The target is a short-chain dehydrogenase from a Euryarchaeota archaeon.

Target sequence: MVKGAVLVTGGARRIGRAICLRLAADGHPIVVHYRRSDDEAEGLVDTIRSSGGTALALQSDLSDAASAISLVQRAGAESALGGIVNNASMFVHDDLDSVDTEGWDAHMDVNARSPMLMIRALNQQLDDDGRACVVNVLDQKIAEPNPDHLSYTASAMPCSA

Starting binder sequence: SSEITQKIVRVNKNDDDDDDLDVIFIYPFSGHPPSPLMLLFLRLFVATVREVLNDDDDDDDDDDSYVVQVIEIERQ

Predicted complex (target, then binder):
Amino acid sequence: MVKGAVLVTGGARRIGRAICLRLAADGHPIVVHYRRSDDEAEGLVDTIRSSGGTALALQSDLSDAASAISLVQRAGAESALGGIVNNASMFVHDDLDSVDTEGWDAHMDVNARSPMLMIRALNQQLDDDGRACVVNVLDQKIAEPNPDHLSYTASAMPCSA
Amino acid sequence: SSEITQKIVRVNKNDDDDDDLDVIFIYPFSGHPPSPLMLLFLRLFVATVREVLNDDDDDDDDDDSYVVQVIEIERQ
């Protein structure tokens, strides 16, 4: 009955909601993270519970690193976590004429740093030989694949050669 | 002292081939294949993303895709 719970960020709407429903149907307790969508988050929790699943909603602003770490700690205190889905993201939607380096850096730090900090916080909750999965979901309809995020490739790959 | 394995796949709306995940990158830090748990999460997420992409809403863009990075942590 008790599989490891999954924390889904941005889980109240769109693809995050679908992910929550699918994981709940597979028997995972769900922690629905939201920033502002409290009605949608609670509606999803009610839907999961009505289907016999386990769910709860937690609010957090993931632009703040301490809040991201605290979210993982709060979720794990409610139900032992087996995974995190980092679905909430803040891609820069500026055109090239309006983006500045501070705005760009802040968005990239949140989108990359928050998932890393959440992975670390999750790892700190695991027992010896414990395992967990983290899924990072990226929306690619704004950025071209290949050169910047997808096919650069890999700073991690070349160090093996 | 934790081991990390990761797999990166692209999920496209127009992909006819169910066995064709557009795997962009697999980087196993531990040198071992992904665990059954990681593979299950990957399969569930790809299927979920494909359903969302194939559920035409009225919004706008018709060529959405997602990249999914799956990371497994094993505490040592």

All structures and binding effects described here are predicted by computation, not measured in a laboratory.

## Step 1

The predicted outcome of the binder changes S2->P, F41->E, V52->T and R75->P is a loss of binding. The variant has no reliable pose. In the starting design, S2 hydrogen-bonds to target N123, F41 packs against target C133 and V135, and V52 meets target I15. R75 forms backbone hydrogen bonds with target D129 and G130. Proline lacks a backbone NH and glutamate puts charge on a nonpolar patch, so either could contribute.

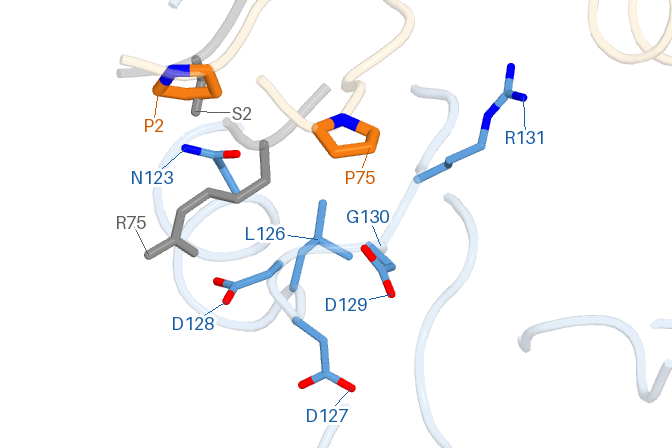
Binder R75->P and S2->P near target N123, L126, D129 and G130, with old side chains gray, new ones orange and target residues blue. These views use one predicted model apiece and draw its polar contacts as dashes; a bond that most other predictions lack is treated as absent in the text.

## Step 2

With S2->E, R10->N, F41->Y and A47->L, predicted binding falls below that of the incumbent, still the starting design. No dependable pose emerges. Binder R10 had no stable contact and A47 only grazed target R22. The likelier causes are replacing S2, the partner of target N123, and adding a hydroxyl to F41 beside nonpolar target C133 and V135.

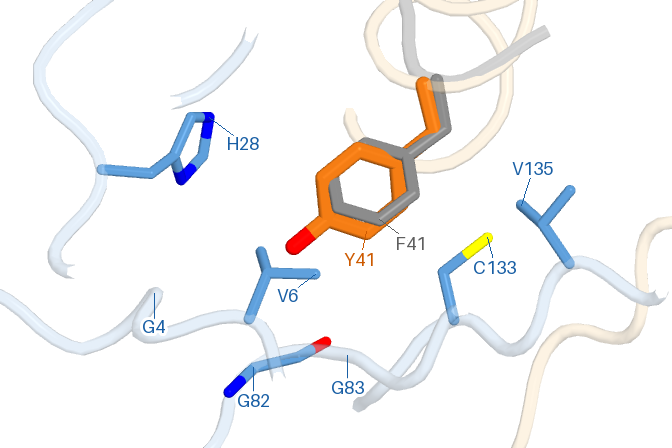
Binder F41->Y with target V6, H28, C133 and V135.

## Step 3

For predicted binding, the combination of R10->S, L44->Q, V49->L and I71->L is neutral, and the incumbent stays. On the binder helix, Q44 keeps the contact with target D26, and L49 reaches target I19 as well as I15. L71 retains its backbone bond to target V134 and now also packs against it, while S10 remains unengaged. The added contacts bring no net benefit.

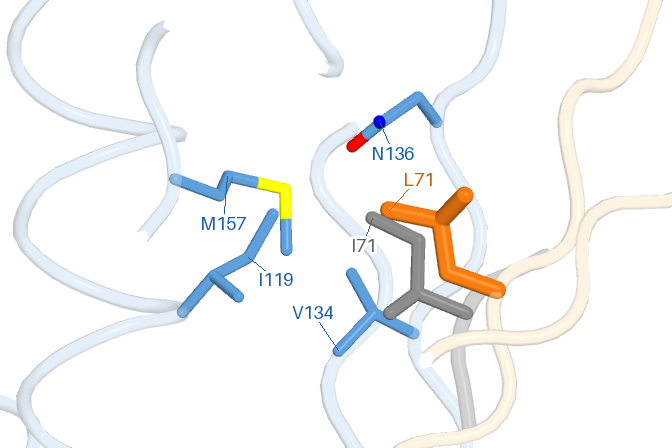
Binder I71->L with target I119, V134 and N136.

## Step 4

The variant carrying F45->I, V67->T, V70->L and R75->K is predicted to bind far more strongly and becomes the incumbent.

Binder I45 keeps target I19 and trades V85 and V135 for L23. The longer L70 spans target C133 and V135, and binder M38 gains target V2, A132 and C133, suggesting a better fit across this hydrophobic surface. T67 replaces packing against target L138 and Q140 with a hydrogen bond to Q140, keeping its backbone bond to L138. K75 preserves the hydrogen bonds of R75 but loses contact with target D127. No single change can be credited.

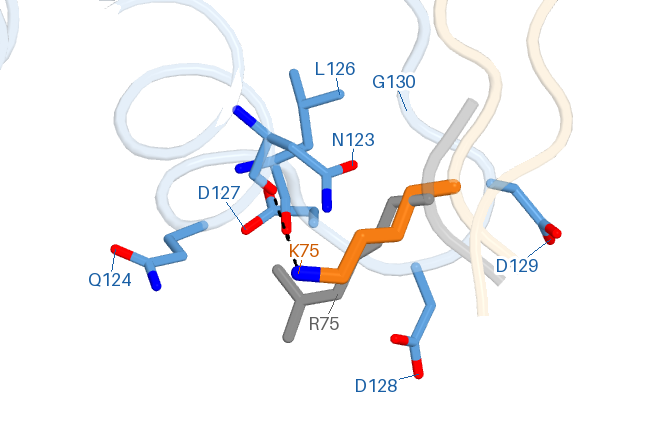
Binder R75->K with target N123, L126, D127, D129 and G130.

## Step 5

The outcome of Y27->I, I45->V, T67->K and I73->L is a large predicted loss of binding. The shorter V45 leaves target I19 and L23 for V135, and K67 lacks the hydrogen bond to target Q140. L73 exchanges target L126 for I119 and L122. Binder position 27 has no stable contact either way. Binder M38 and F41 also lose target V2, and L70 loses V135, suggesting looser hydrophobic packing.

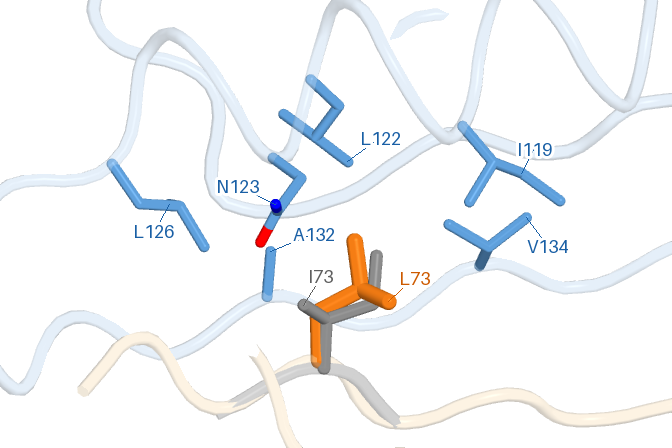
Binder I73->L with target I119, L122, N123 and L126.

## Step 6

Modelling places Y27->M, F41->M, T48->L and S65->T below the incumbent. Binder M41 keeps target C133 and V135 but misses V2, V6 and L23, which the aromatic ring reached. T65 holds target Q140 only through the backbone, and M27 is unengaged. The pose shifts, and although L48 adds target I15, binder I45 loses L23. A flexible methionine probably fills the site less well than phenylalanine.

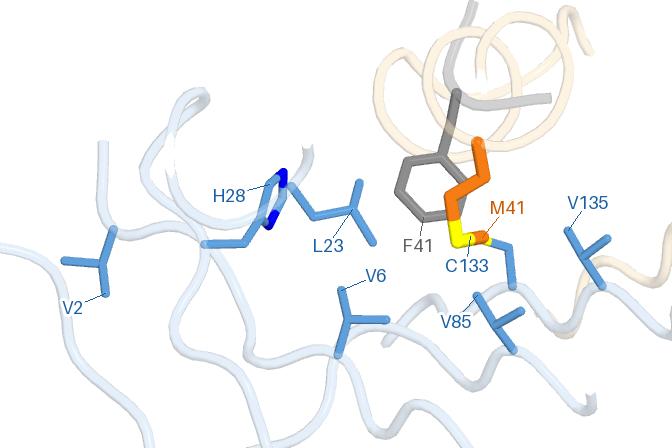
Binder F41->M with target V2, V6, L23, C133 and V135.

## Step 7

For predicted binding, the set L37->E, Y66->I, L70->V and I73->L is detrimental. Binder Y66 hydrogen-bonded to target R14 and lay against I15, V137, L138 and D139, whereas I66 only brushes that surface. V70 no longer reaches target C133, and L73 again gives up L126 for I119 and L122. E37 sits closer against target M1. The smaller side chains at binder positions 66 and 70 plausibly leave the interface underfilled.

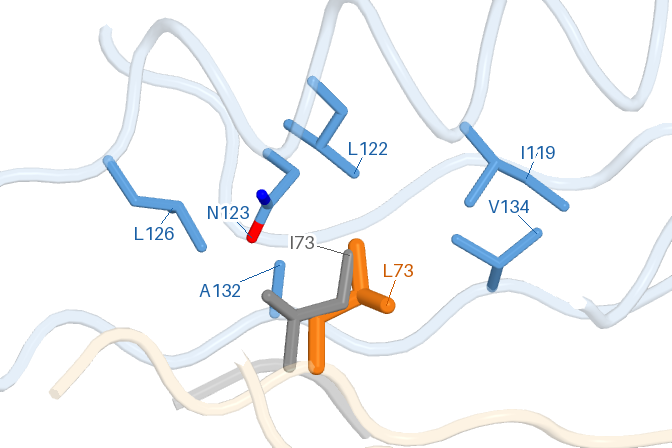
Binder I73->L with target I119, L122, L126 and A132.

## Step 8

Built from the incumbent, the variant with I8->L, R10->N, F41->Q and E72->K is predicted to be much weaker. It cannot be placed reliably. Binder I8 had no stable contact, and R10 rested against target Q140. Q41 would put a polar amide in the hydrophobic site of F41, while K72 would replace a salt bridge to target R131 with like charges.

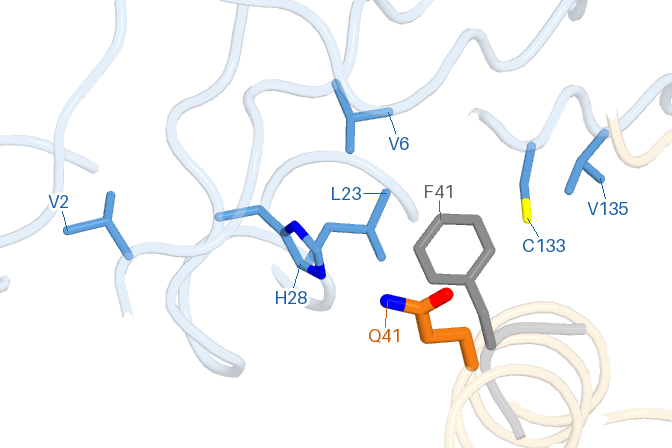
Binder F41->Q with target V2, V6, L23, C133 and V135.

## Step 9

The outcome of S2->V, I26->V, F29->W and L44->F is weaker predicted binding. Binder V2, with no hydroxyl, loses the hydrogen bond to target N123, and the loop residues V26 and W29 make no stable contact. F44 adds target L23 to R22, but binder F41 loses target V6 and L70 loses C133. The extra bulk at position 44 may disturb the neighboring packing.

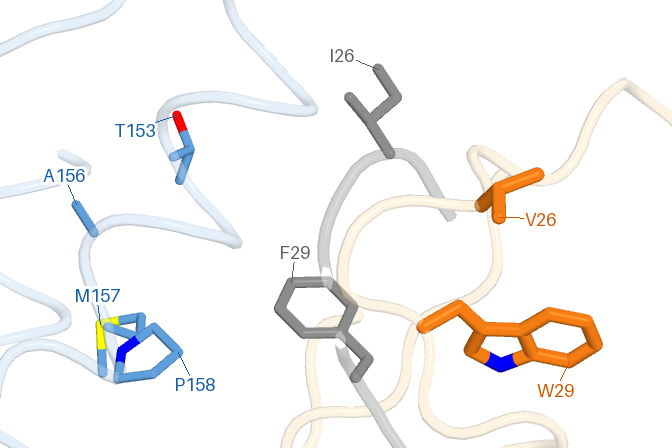
Binder F29->W and I26->V near target T153, A156, M157 and P158.

## Step 10

Modelling ranks I4->L, I24->L, T67->N and I71->V above the incumbent, and all four changes are carried forward. Binder L4 and V71 now pack against target I119, and the unchanged I73 gains I119 and L122 while keeping L126. V71 retains its backbone bond to target V134, N67 keeps the bonds to target L138 and Q140, and L24 is unengaged. The hydrophobic cluster around I119 probably explains the gain, despite a lost salt bridge between binder D64 and target K141.

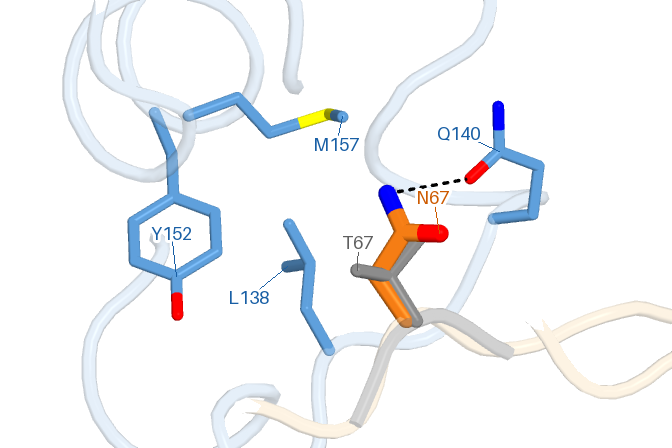
Binder T67->N with target L138, Q140, Y152 and M157.

## Step 11

For predicted binding, the set L44->D, T48->D, K75->N and Q76->K is strongly detrimental, leaving no credible pose. Binder L44 lay against target R22, and T48 against A18 and I19. Two aspartates would replace that packing with charge and tend to destabilize the helix. N75 may be too short to reach the backbone of target N123 and L126 as K75 did. Binder Q76 only grazed target D129.

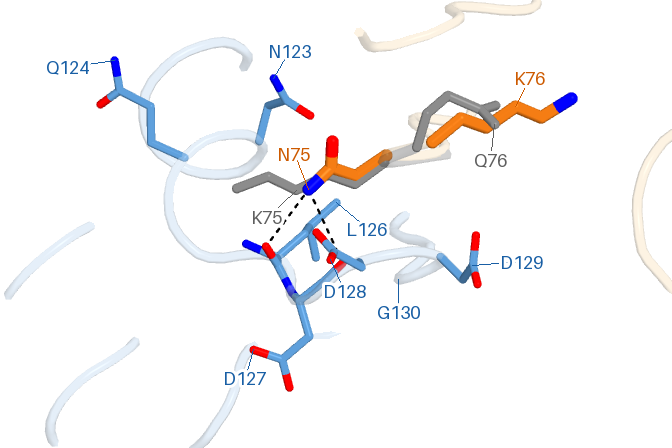
Binder K75->N and Q76->K with target N123, L126, D129 and G130.

## Step 12

The variant with S2->T, L24->I, N67->I and V71->I is predicted to be neither stronger nor weaker, so the incumbent remains. Binder T2 keeps a hydroxyl and the bond to target N123. I67 exchanges the hydrogen bond to target Q140 for packing against Q140 and L150, which binder I24 also brushes. I71 preserves the contacts with target I119 and V134. The side-chain bond at position 67 thus appears replaceable by nonpolar contact.

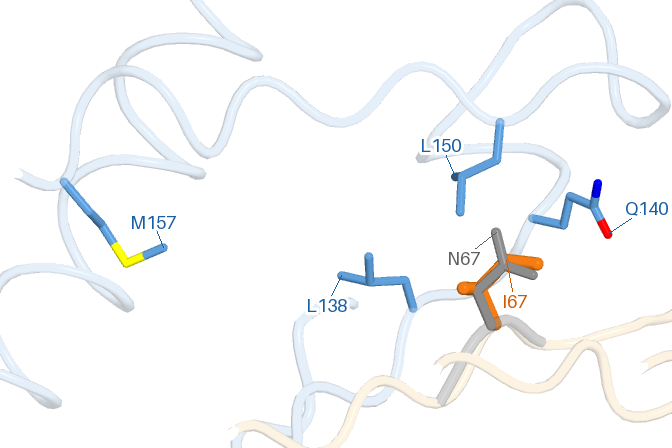
Binder N67->I with target L138, Q140, L150 and M157.

## Step 13

The predicted outcome of L4->K, Y66->F, E74->D and K75->D is a large loss of binding. No pose is trustworthy. Binder K4 would bring charge to target I119, F66 lacks the tyrosine hydroxyl, and D74 shortens the side chain paired with target R131. D75 would offer no side-chain donor to the backbone carbonyls of target N123 and L126. Their separate effects are unresolved.

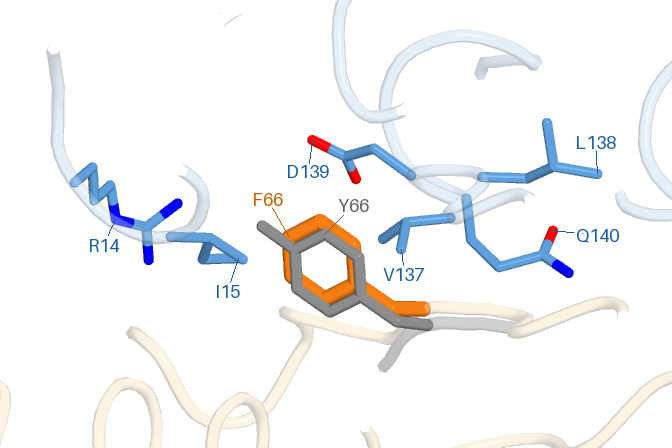
Binder Y66->F with target R14, I15, V137, L138 and D139.

## Step 14

Modelling puts Q69->L, L70->R, V71->Y and E72->K far below the incumbent, without a reliable pose. All four lie on the binder strand that pairs with the target. L69 cannot form the side-chain bond to target N136, R70 brings charge to target C133 and V135, and Y71 may crowd target I119. K72 again opposes the charge of target R131.

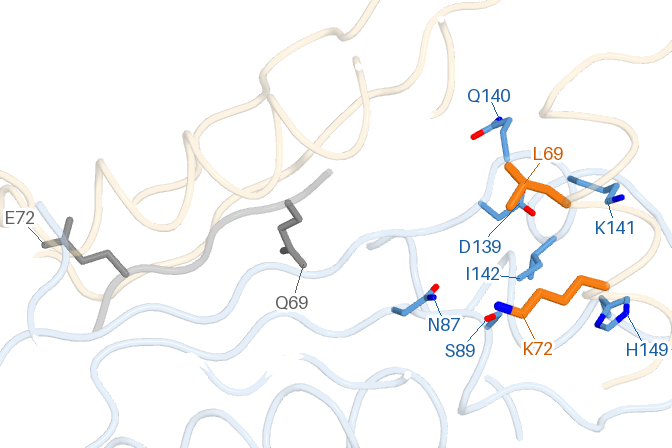
Binder E72->K and Q69->L, laid onto the incumbent's pose, with target N87, D139, Q140 and K141.

## Step 15

For predicted binding, the combination of L44->F, I45->K, Y66->R and L70->N is highly unfavorable. Its placement is uncertain. Binder F44 adds bulk beside target R22, while the other changes remove nonpolar partners from target I19 and L23 (I45), I15 and V137 (Y66), and C133 and V135 (L70). Burying charged or polar groups there is probably costly.

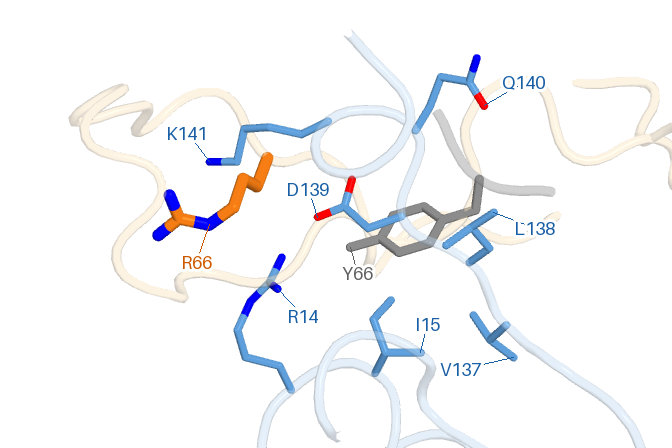
Binder Y66->R, laid onto the incumbent's pose, with target R14, I15, V137 and D139.

## Step 16

The variant with L37->F, L44->A, Q69->K and E72->Q is predicted to bind far more weakly. Binder K69 keeps the backbone bond to target N136 but loses the side-chain bond, and uncharged Q72 loses the salt bridge to target R131. A44 still meets target R22. F37 gains target H28 and C133, but neighboring binder M38 loses V2, R131 and A132, perhaps because the ring displaces it.

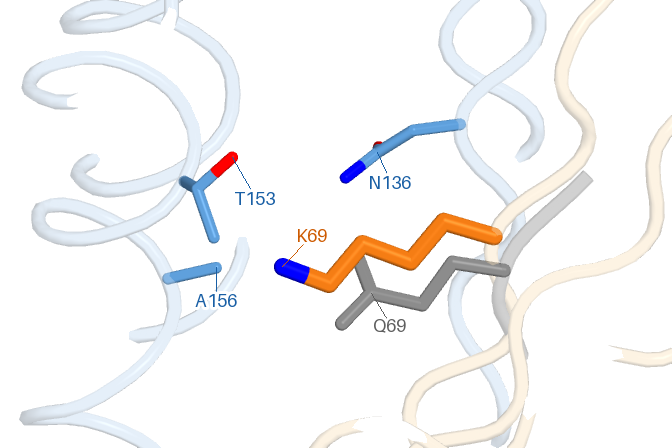
Binder Q69->K with target N136, T153 and A156.

## Step 17

The outcome of P28->I, F29->A, I45->V and E72->D is a steep predicted drop in binding, with no dependable pose. Binder P28 rested on target M116, and F29 had no stable contact. V45 and D72 keep their chemical character but are each one carbon shorter, which may put target I19, L23 and R131 out of reach. The loop changes could also affect the binder's fold.

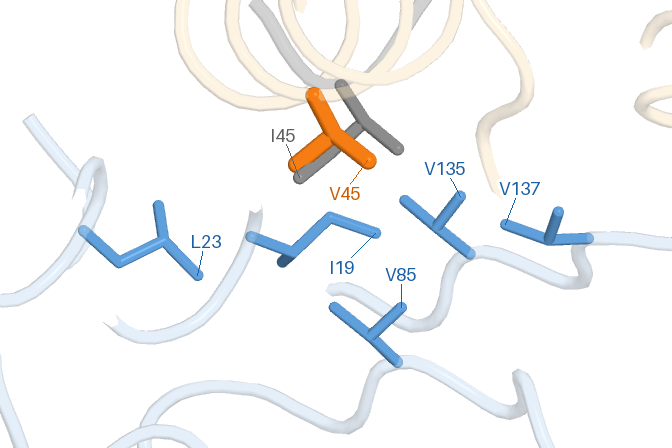
Binder I45->V with target I19, L23, V85 and V135.

## Step 18

Modelling places L4->F, S35->D, L37->V and V71->S well below the incumbent, a large loss. Binder F4 still meets target I119, but the small, polar S71 loses that contact and keeps only its backbone bond to target V134. Binder L70 loses target V135, and M38 loses V2. D35 gains a salt bridge to target R131, and V37 contacts target M1 and V2, but these apparently do not offset the lost packing.

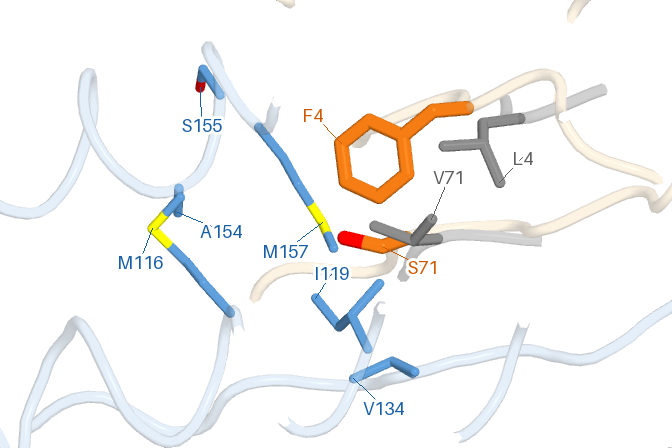
Binder V71->S and L4->F with target M116, I119 and V134.

## Step 19

For predicted binding, the set L44->Y, S65->L, I73->Q and K75->I is severely detrimental. No reliable pose is found. Binder Q73 would place an amide against target I119, L122 and L126, and I75 cannot donate side-chain hydrogen bonds to the target backbone. Y44 and L65 add bulk beside target R22 and Q140, respectively. Any of these could contribute.

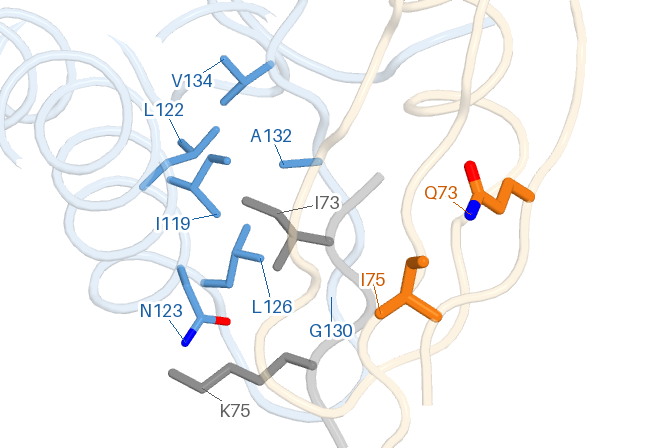
Binder I73->Q and K75->I, laid onto the incumbent's pose, with target I119, L122, N123 and L126.

## The final design and the target's preferences

The best design is the step 10 variant, which retains I45, L70 and K75 from step 4 and adds L4, L24, N67 and V71. It is predicted to bind far better than the starting design, and its interface is modelled with confidence.

Final binder sequence: SSELTQKIVRVNKNDDDDDDLDVLFIYPFSGHPPSPLMLLFLRLIVATVREVLNDDDDDDDDDDSYNVQLVEIEKQ

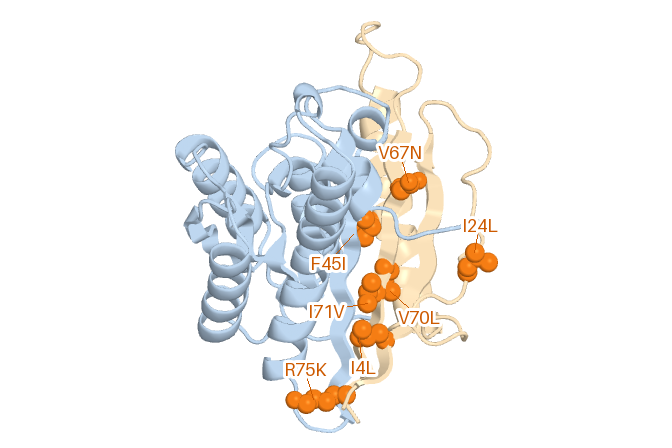
The final complex, with the target pale blue, the binder pale orange and side chains that differ from the start as orange spheres.

Because the changes came in groups, preferences at single positions are inferences. The predictions favor a binder strand, positions 65 to 75, whose backbone pairs with the target from Q140 to D129, with hydrophobic packing on both faces. On one face, binder M38, F41, I45 and L70 cover target V2, I19, L23, C133 and V135, while Y66 and V52 meet target I15. On the other, binder L4, V71 and I73 gather around target I119. Shape appears to matter: the favored residues are phenylalanine at 41, isoleucine at 45 and 73, tyrosine at 66, leucine at 70, and valine or isoleucine at 71.

Around this core, the predictions favor a small hydroxyl side chain at binder position 2 for target N123, glutamine at 69 for target N136, and glutamate at 72 and 74 for target R131. Position 75 suits a long, basic hydrogen-bond donor. Binder E51 and D56, never varied, pair with target R22 and R14. Position 67 accommodates threonine, asparagine or isoleucine.

The predictions disfavor charged or polar groups in the hydrophobic patches, shorter side chains at binder positions 45, 66 and 70, proline in the pairing strand, and loss of the glutamate facing target R131. Extra peripheral contacts do not appear to compensate for loosening the core.